# A nanobody against a RusA family endonuclease

The target was a RusA family crossover junction endodeoxyribonuclease, an enzyme that cuts four-way DNA junctions.

Target sequence: MTIQLTIDGDPVPAARPRVTRWGTYTPPKYKKYKDYVSLSYKNKFHDNRYFEKGRPIKISIEFFRPIQKSVSKKEYARRLKNTVRPIMKPDIDNYIKAILDGLNGLAWCDDSQIVSIESSKYYSNFPRVEIEISDLKTKADD

Starting nanobody: DVQLQASGGGSVQAGGSLRLSCVASQNLSDFDNIGWYRQVPGSQRERVALIYRGRLEYAGSVEGRFTISRDNAKNSIYLQMNNLKPEDSAVYYCRASNVFTYWGQGTQVTVSS

Predicted structure:
Amino acid sequence: MTIQLTIDGDPVPAARPRVTRWGTYTPPKYKKYKDYVSLSYKNKFHDNRYFEKGRPIKISIEFFRPIQKSVSKKEYARRLKNTVRPIMKPDIDNYIKAILDGLNGLAWCDDSQIVSIESSKYYSNFPRVEIEISDLKTKADD
Amino acid sequence: DVQLQASGGGSVQAGGSLRLSCVASQNLSDFDNIGWYRQVPGSQRERVALIYRGRLEYAGSVEGRFTISRDNAKNSIYLQMNNLKPEDSAVYYCRASNVFTYWGQGTQVTVSS
Repeated sequence: MTIQLTIDGDPVPAARPRVTRWGTYTPPKYKKYKDYVSLSYKNKFHDNRYFEKGRPIKISIEFFRPIQKSVSKKEYARRLKNTVRPIMKPDIDNYIKAILDGLNGLAWCDDSQIVSIESSKYYSNFPRVEIEISDLKTKADD
Repeated sequence: DVQLQASGGGSVQAGGSLRLSCVASQNLSDFDNIGWYRQVPGSQRERVALIYRGRLEYAGSVEGRFTISRDNAKNSIYLQMNNLKPEDSAVYYCRASNVFTYWGQGTQVTVSS
């Protein structure tokens, strides 16, 4: 079984929690994005958890970041055609963390169920995150 | 359960054209993410064309040469491939998503010099 979710808008990397004298908190931009990921899941799938406890899962995540307007027209065209890939911050692992944090407990019970991750980052004029989630077939499924 | 049946592959000389077709067993209008992918043995499957909520995207290697389209009345997804090159040789797969993702069985495209 494979499900698909698209998160429209600019990808946002996870940010480390900040420790203050009042406690630990999540930076506002990241918190808003995480909540938006969760809402996007609920809007498409409602309360359905497609991957119950004990199911090993694979996740495939493709990130499409916006093209910086400050680059030359030649470089902008190369990025738009995907002849070059983004090789700058944010790091892809921070992008992945944001998606996993937003889906944990919704699409699956716990992140420990994830046994395989595939991910890439690209440029696009249509910034978004494309997510596929599959359970891995076992002998018990036969 | 949705079935996707891909067809239209074949052998063609470089510079030629082919039109791939993919027929869905259910209403194609229920899908908001429709694409064509290709795979060469030993490599990862790559996306060459996408329709997402009316937006069209193409891989840079095929832009200007390939056109994806859909015909909801015929439950069909198409890939028009023009000015074919030997590096376009691959197995081509259609894909459609709504809640779930479905793949076609693939159709071979072979472009000779």

The target's site spanned its N-terminal strand (Thr2 to Asp8), a pair of helix residues (Lys44 and Phe45), and a C-terminal loop and strand (Ser124 to Glu132). Numbering runs sequentially along each chain, without an antibody scheme.

All structures and binding outcomes were computed, and none was measured. Each candidate carried substitutions in the template, the best nanobody up to that point.

## CDR3 at the target's N-terminus

N98Y + V99Q was predicted to improve affinity greatly over the starting design. The binder's Tyr98 kept Asn98's backbone hydrogen bond to target Lys44 and added packing against it. Val99 had rested on target Phe45 and Tyr50; Gln99 gave up Tyr50 but packed on Lys44 and Phe45, hydrogen-bonded to the Lys44 backbone, and paired backbone to backbone with target Gln4. The added packing and bonding plausibly helped, though neither substitution could be credited alone. This candidate became the template.

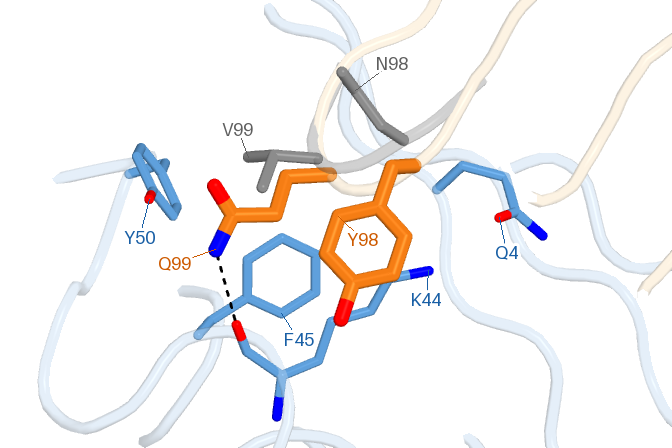
N98Y + V99Q near target Gln4, Lys44, Phe45 and Tyr50, with old side chains gray, new ones orange and target residues blue. In every panel, a dashed line is a polar contact in that particular model; a bond that most other predictions lack is treated as absent in the text.

Under S97G + F100W, the modelled interface became far weaker. In the template, Ser97 lay against target Gln4, and Phe100 against target Met1, Ile3 and Tyr50. The candidate could not be placed reliably, so backbone flexibility from glycine and bulk from tryptophan were both possible causes.

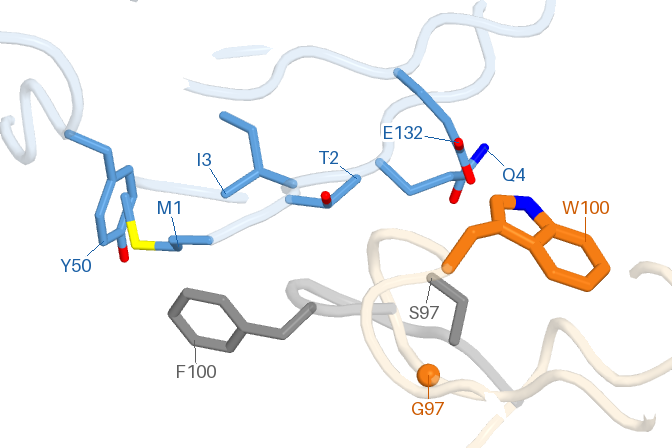
S97G + F100W laid onto the template's pose, near target Met1, Ile3, Gln4 and Tyr50.

## The CDR2 and CDR3 contact patches

Between the template and Y52F, the better predicted binder was the template. In CDR2, Tyr52 had packed on target Thr6 and Phe126. Phe52 kept both and reached target Arg128, while binder Gln44 and Arg47 gained polar contacts. Losing the hydroxyl appeared costly, although the contacts did not show why.

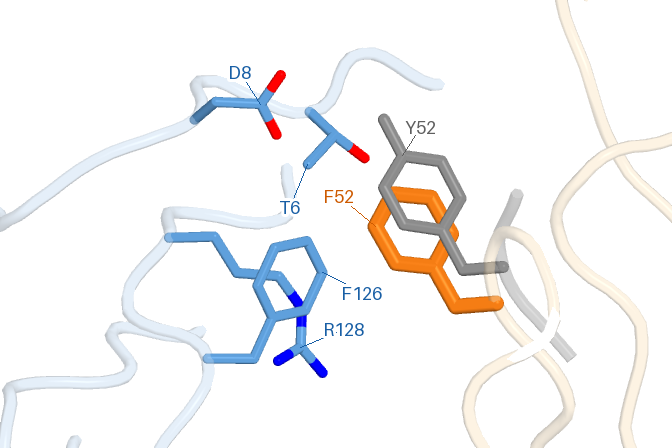
Y52F beside target Thr6, Asp8, Phe126 and Arg128.

For L50I + F100Y, the predicted outcome was a loss of affinity. The binder's Leu50 had grazed target Arg128 and Glu130, whereas Ile50 made no lasting contact. Tyr100 kept Phe100's partners, and binder Asn33 and Arg47 gained contacts. A hydroxyl may suit the largely nonpolar patch at target Met1 and Ile3 poorly, but the two effects could not be separated.

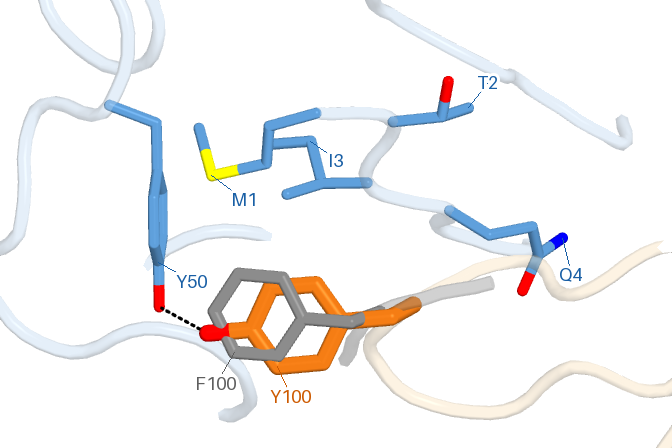
F100Y beside target Met1, Ile3 and Tyr50.

For S97L, binding was expected to be far weaker than the template's. The binder's small Ser97 had fitted against target Gln4, and with leucine no dependable complex emerged. The likely inference was that this position had too little room for a large side chain.

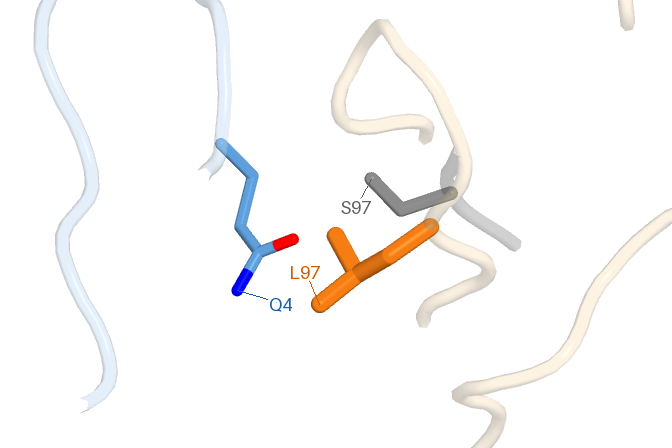
S97L next to target Gln4.

With Y52T, the nanobody was predicted to bind worse. Threonine lost the ring's packing on target Thr6 and Phe126 and only brushed Arg128 and Glu130. Binder Arg47 also lost its salt bridge to target Glu130, and binder Glu57 its hydrogen bond to target Ser124. A short side chain seemed unable to support this patch.

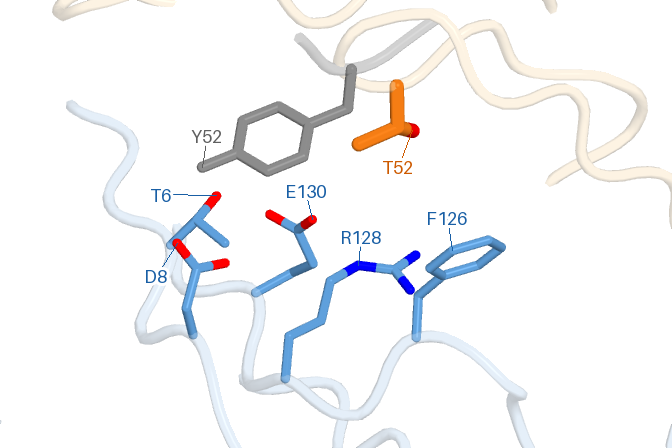
Y52T among target Thr6, Phe126, Arg128 and Glu130.

Y52N + R55D + E57W + S97Q sharply diminished predicted affinity. These substitutions replaced the binder residues that packed on target Thr6, Phe126 and Gln4, and removed Glu57's salt bridge to target Arg128 and hydrogen bond to Ser124. No trustworthy pose remained to assign blame, though a larger residue at 97 echoed S97L.

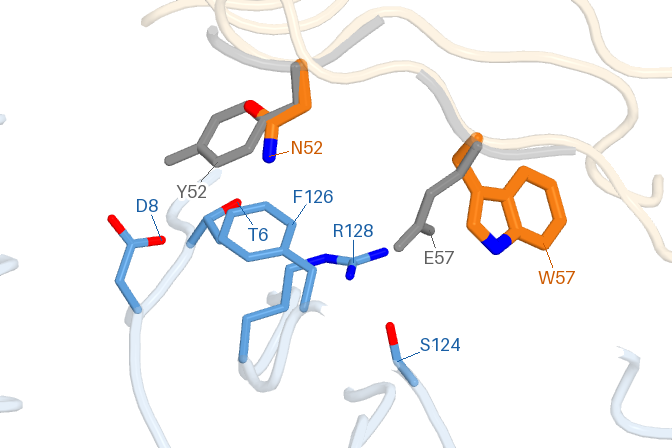
Y52N and E57W laid onto the template's pose, near target Thr6, Ser124, Phe126 and Arg128.

Under R95T, the computed interface became much weaker. The binder's Arg95, in CDR3, had formed a salt bridge with target Glu132, and without it the nanobody found no convincing placement. Threonine has neither arginine's reach nor its charge, which suggested that this ion pair anchored the complex.

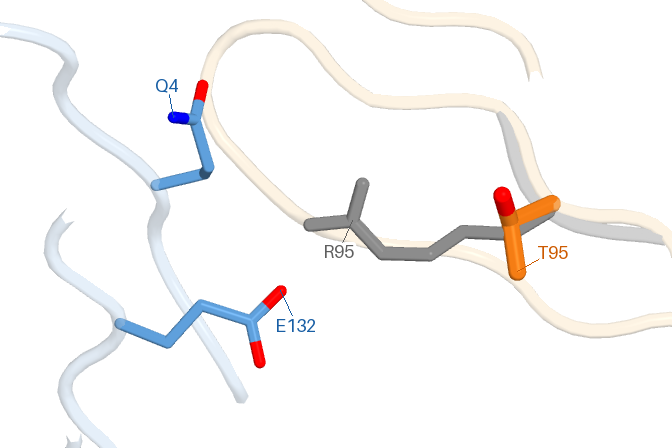
R95T laid onto the template's pose, with target Gln4 and Glu132.

Of the template and F100W, the template was by far the better predicted binder. Trp100 still touched target Met1 and Tyr50 but lost Phe100's contact with Ile3. New hydrogen bonds elsewhere, from binder Gln44 and Gly60, did not compensate. The larger ring probably fitted this patch badly, and it could by itself have accounted for the S97G + F100W result.

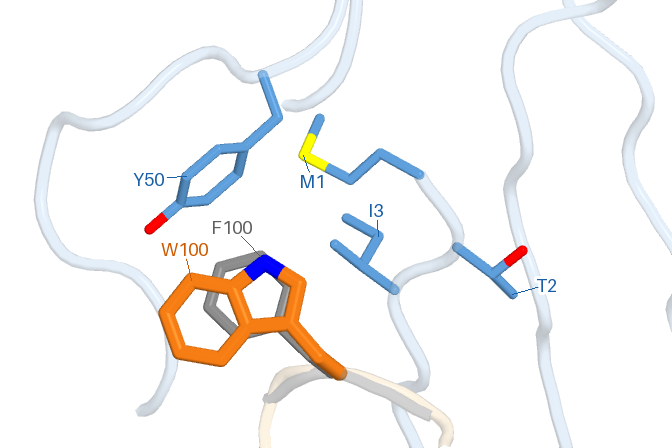
F100W beside target Met1, Ile3 and Tyr50.

The prediction for N33Q + Y52L + R55K + S97A was essentially unchanged affinity. In CDR1, Gln33 hydrogen-bonded to target Gln4 and Thr6, which Asn33 had hardly reached, and binder Asp32 gained a salt bridge to target Lys44. Leu52 traded target Thr6 and Phe126 for Arg128, while Lys55 and Ala97 kept their predecessors' packing on Phe126 and Gln4. Binder Glu57 came near the like-charged target Glu130. Gains and losses may have cancelled, and the template stayed.

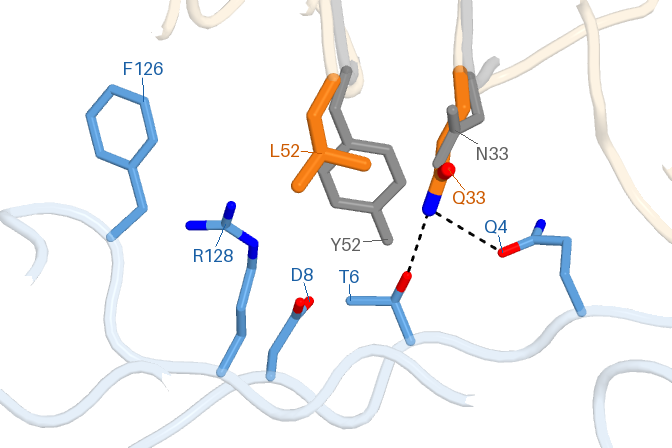
Y52L and N33Q near target Gln4, Thr6, Phe126 and Arg128.

## Around the target's Gln4 and Phe126

For T101V, binding was expected to be stronger than the template's. Valine kept threonine's backbone pairing with target Thr2 and its packing there, gave up a hydrogen bond to target Glu132, and added packing on Gln4. Both residues are β-branched and suit a strand, so exchanging the hydroxyl for a methyl apparently gained more in packing than it cost in bonding. This candidate became the template.

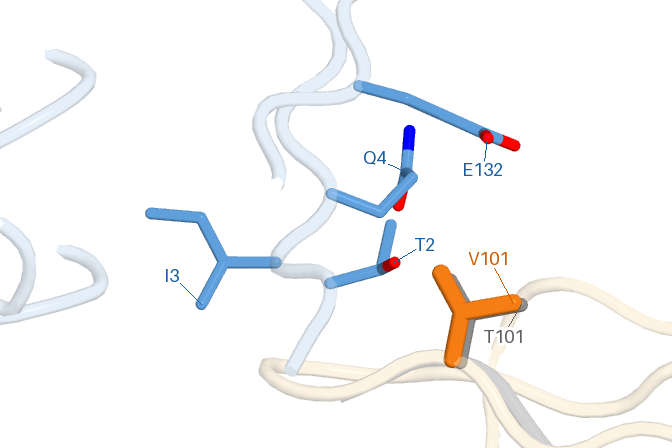
T101V beside target Thr2, Gln4 and Glu132.

With N33T, the nanobody was predicted to bind about equally well. Thr33, like Asn33, made only glancing contact with target Gln4. A salt bridge appeared between binder Asp32 and target Lys44 without evident benefit, perhaps because exposed ion pairs compete with water. The substitution was not kept.

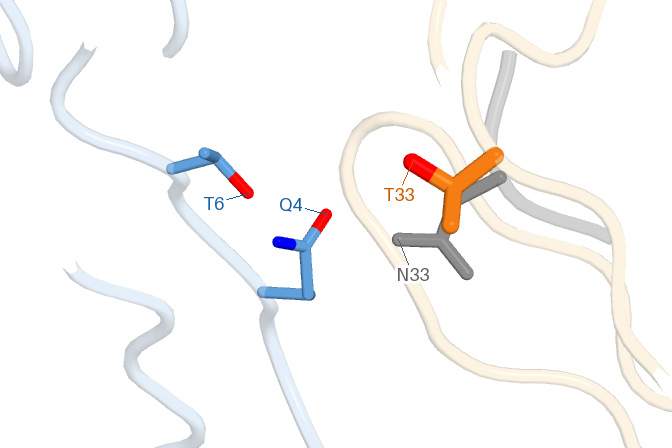
N33T near target Gln4 and Thr6.

L28I + D30G + R55Y + S97A improved predicted affinity over the template. CDR1 positions 28 and 30 had no persistent target contact before or after. Tyr55 kept Arg55's packing on target Phe126 and added hydrogen bonds to Ser124 and Asn125, as a ring tipped with a hydroxyl can. Ala97 packed on target Gln4, which Ser97 had only skimmed in this template. Binder Tyr52 gained packing on target Asp8, and Tyr98 a backbone hydrogen bond to Gln4. No single substitution was isolated, and all four passed into the new template.

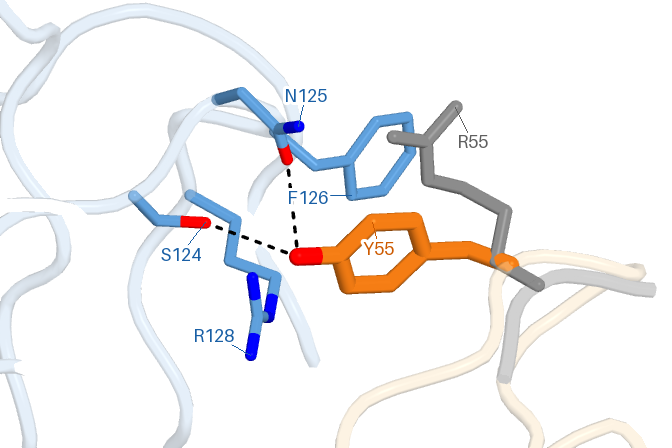
R55Y beside target Ser124, Asn125 and Phe126.

## CDR3 and neighbouring loops

Under R95Q + F100Y, the modelled interface became far weaker, with no reliable pose. Glutamine removed the charge that had paired with target Glu132, and tyrosine brought a hydroxyl to the ring that had packed on target Met1, Ile3 and Tyr50. The resemblance to R95T pointed toward the lost salt bridge, although Tyr100 may have contributed.

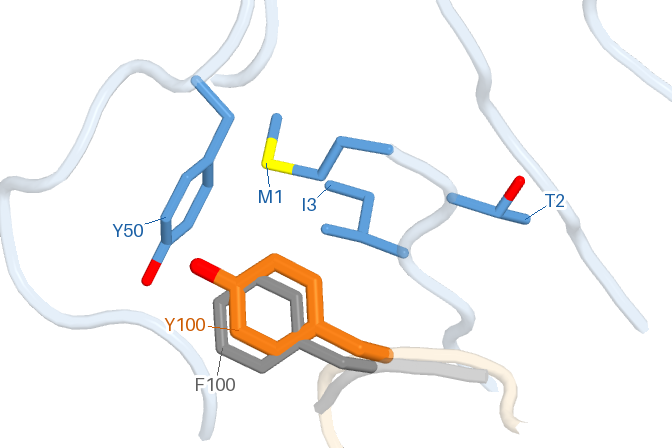
F100Y laid onto the template's pose, near target Met1, Ile3 and Tyr50.

Between the template and Q99K, neither was clearly the better predicted binder. Lysine preserved the backbone pairing with target Gln4 and the packing on Phe45, and exchanged glutamine's hydrogen bond to the target's Lys44 backbone for packing on that residue. Backbone pairing and a long side chain thus seemed to matter more than the group at its tip. Gln99 was retained.

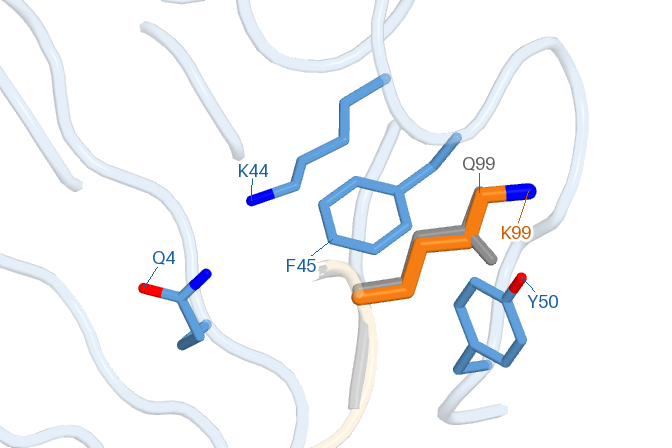
Q99K beside target Gln4, Lys44 and Phe45.

For D32P, the predicted outcome was a loss of affinity. The binder's Asp32 had lightly touched target Gln4 and Lys44, and proline held neither contact. Binder Tyr52 gained packing on target Arg128, but Tyr98 lost its backbone hydrogen bond to Gln4. Proline's rigidity may have reshaped CDR1 and disturbed the adjacent CDR3.

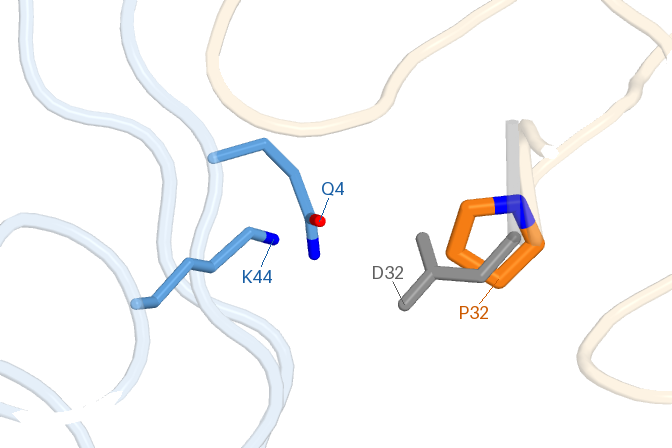
D32P near target Gln4 and Lys44.

For Y52G + Y55W + R95S + Y98G, binding was expected to be far weaker than the template's. Binder Tyr52 had packed on target Thr6, Asp8 and Phe126 and hydrogen-bonded to Asp8; Tyr55 had bonded to Ser124 and Asn125, Arg95 had paired with Glu132, and Tyr98 had packed on Lys44. With all these replaced, no credible pose was found. The loss of Arg95 might have sufficed, but the shares were unknown.

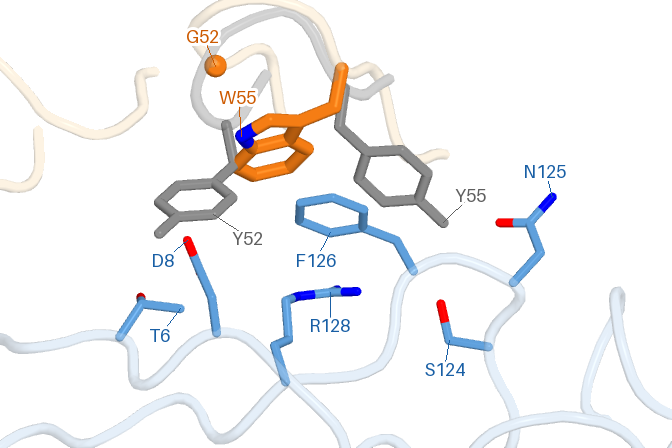
Y55W and Y52G laid onto the template's pose, near target Thr6, Asp8, Ser124, Asn125 and Phe126.

## What the target wants from a binder

The best design carried L28I + D30G + R55Y + S97A + N98Y + V99Q + T101V. It was predicted to bind far better than the starting nanobody, with a confidently modelled interface.

Final sequence: DVQLQASGGGSVQAGGSLRLSCVASQNISGFDNIGWYRQVPGSQRERVALIYRGYLEYAGSVEGRFTISRDNAKNSIYLQMNNLKPEDSAVYYCRAAYQFVYWGQGTQVTVSS

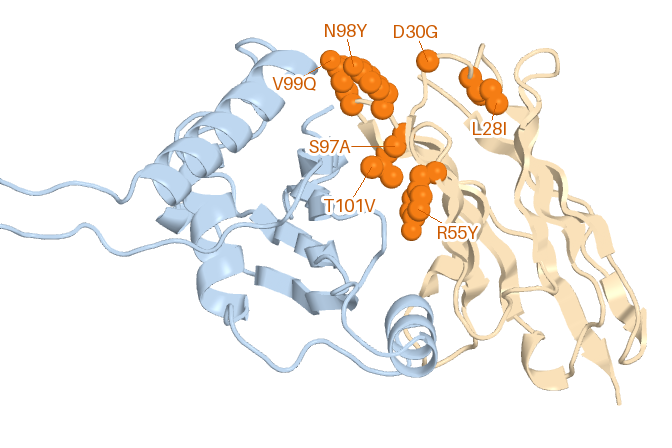
The whole final complex, with the target pale blue, the binder pale orange and side chains that differ from the start as orange spheres.

The predictions favored a CDR3 that paired its backbone with the target's N-terminal strand at binder positions 99 and 101. They favored Arg95 opposite target Glu132, a small alanine or serine at 97 against Gln4, tyrosine at 98 on Lys44, and a long glutamine or lysine at 99 over Phe45. Phenylalanine at 100 best suited target Met1, Ile3 and Tyr50, and valine at 101 suited Thr2 and Gln4.

In CDR2, the preferred design placed tyrosines at 52 and 55 around target Phe126, with hydrogen bonds to Asp8, Ser124 and Asn125. It also kept the salt bridges from binder Arg47, Arg53 and Glu57 to target Glu130, Asp8 and Arg128, respectively, though these were never tested singly.

The predictions argued against removing Arg95, a bulky residue at 97, tryptophan at 100, phenylalanine or threonine at 52, and proline at 32. They also cautioned against trusting extra peripheral contacts, which often appeared in candidates expected to bind no better.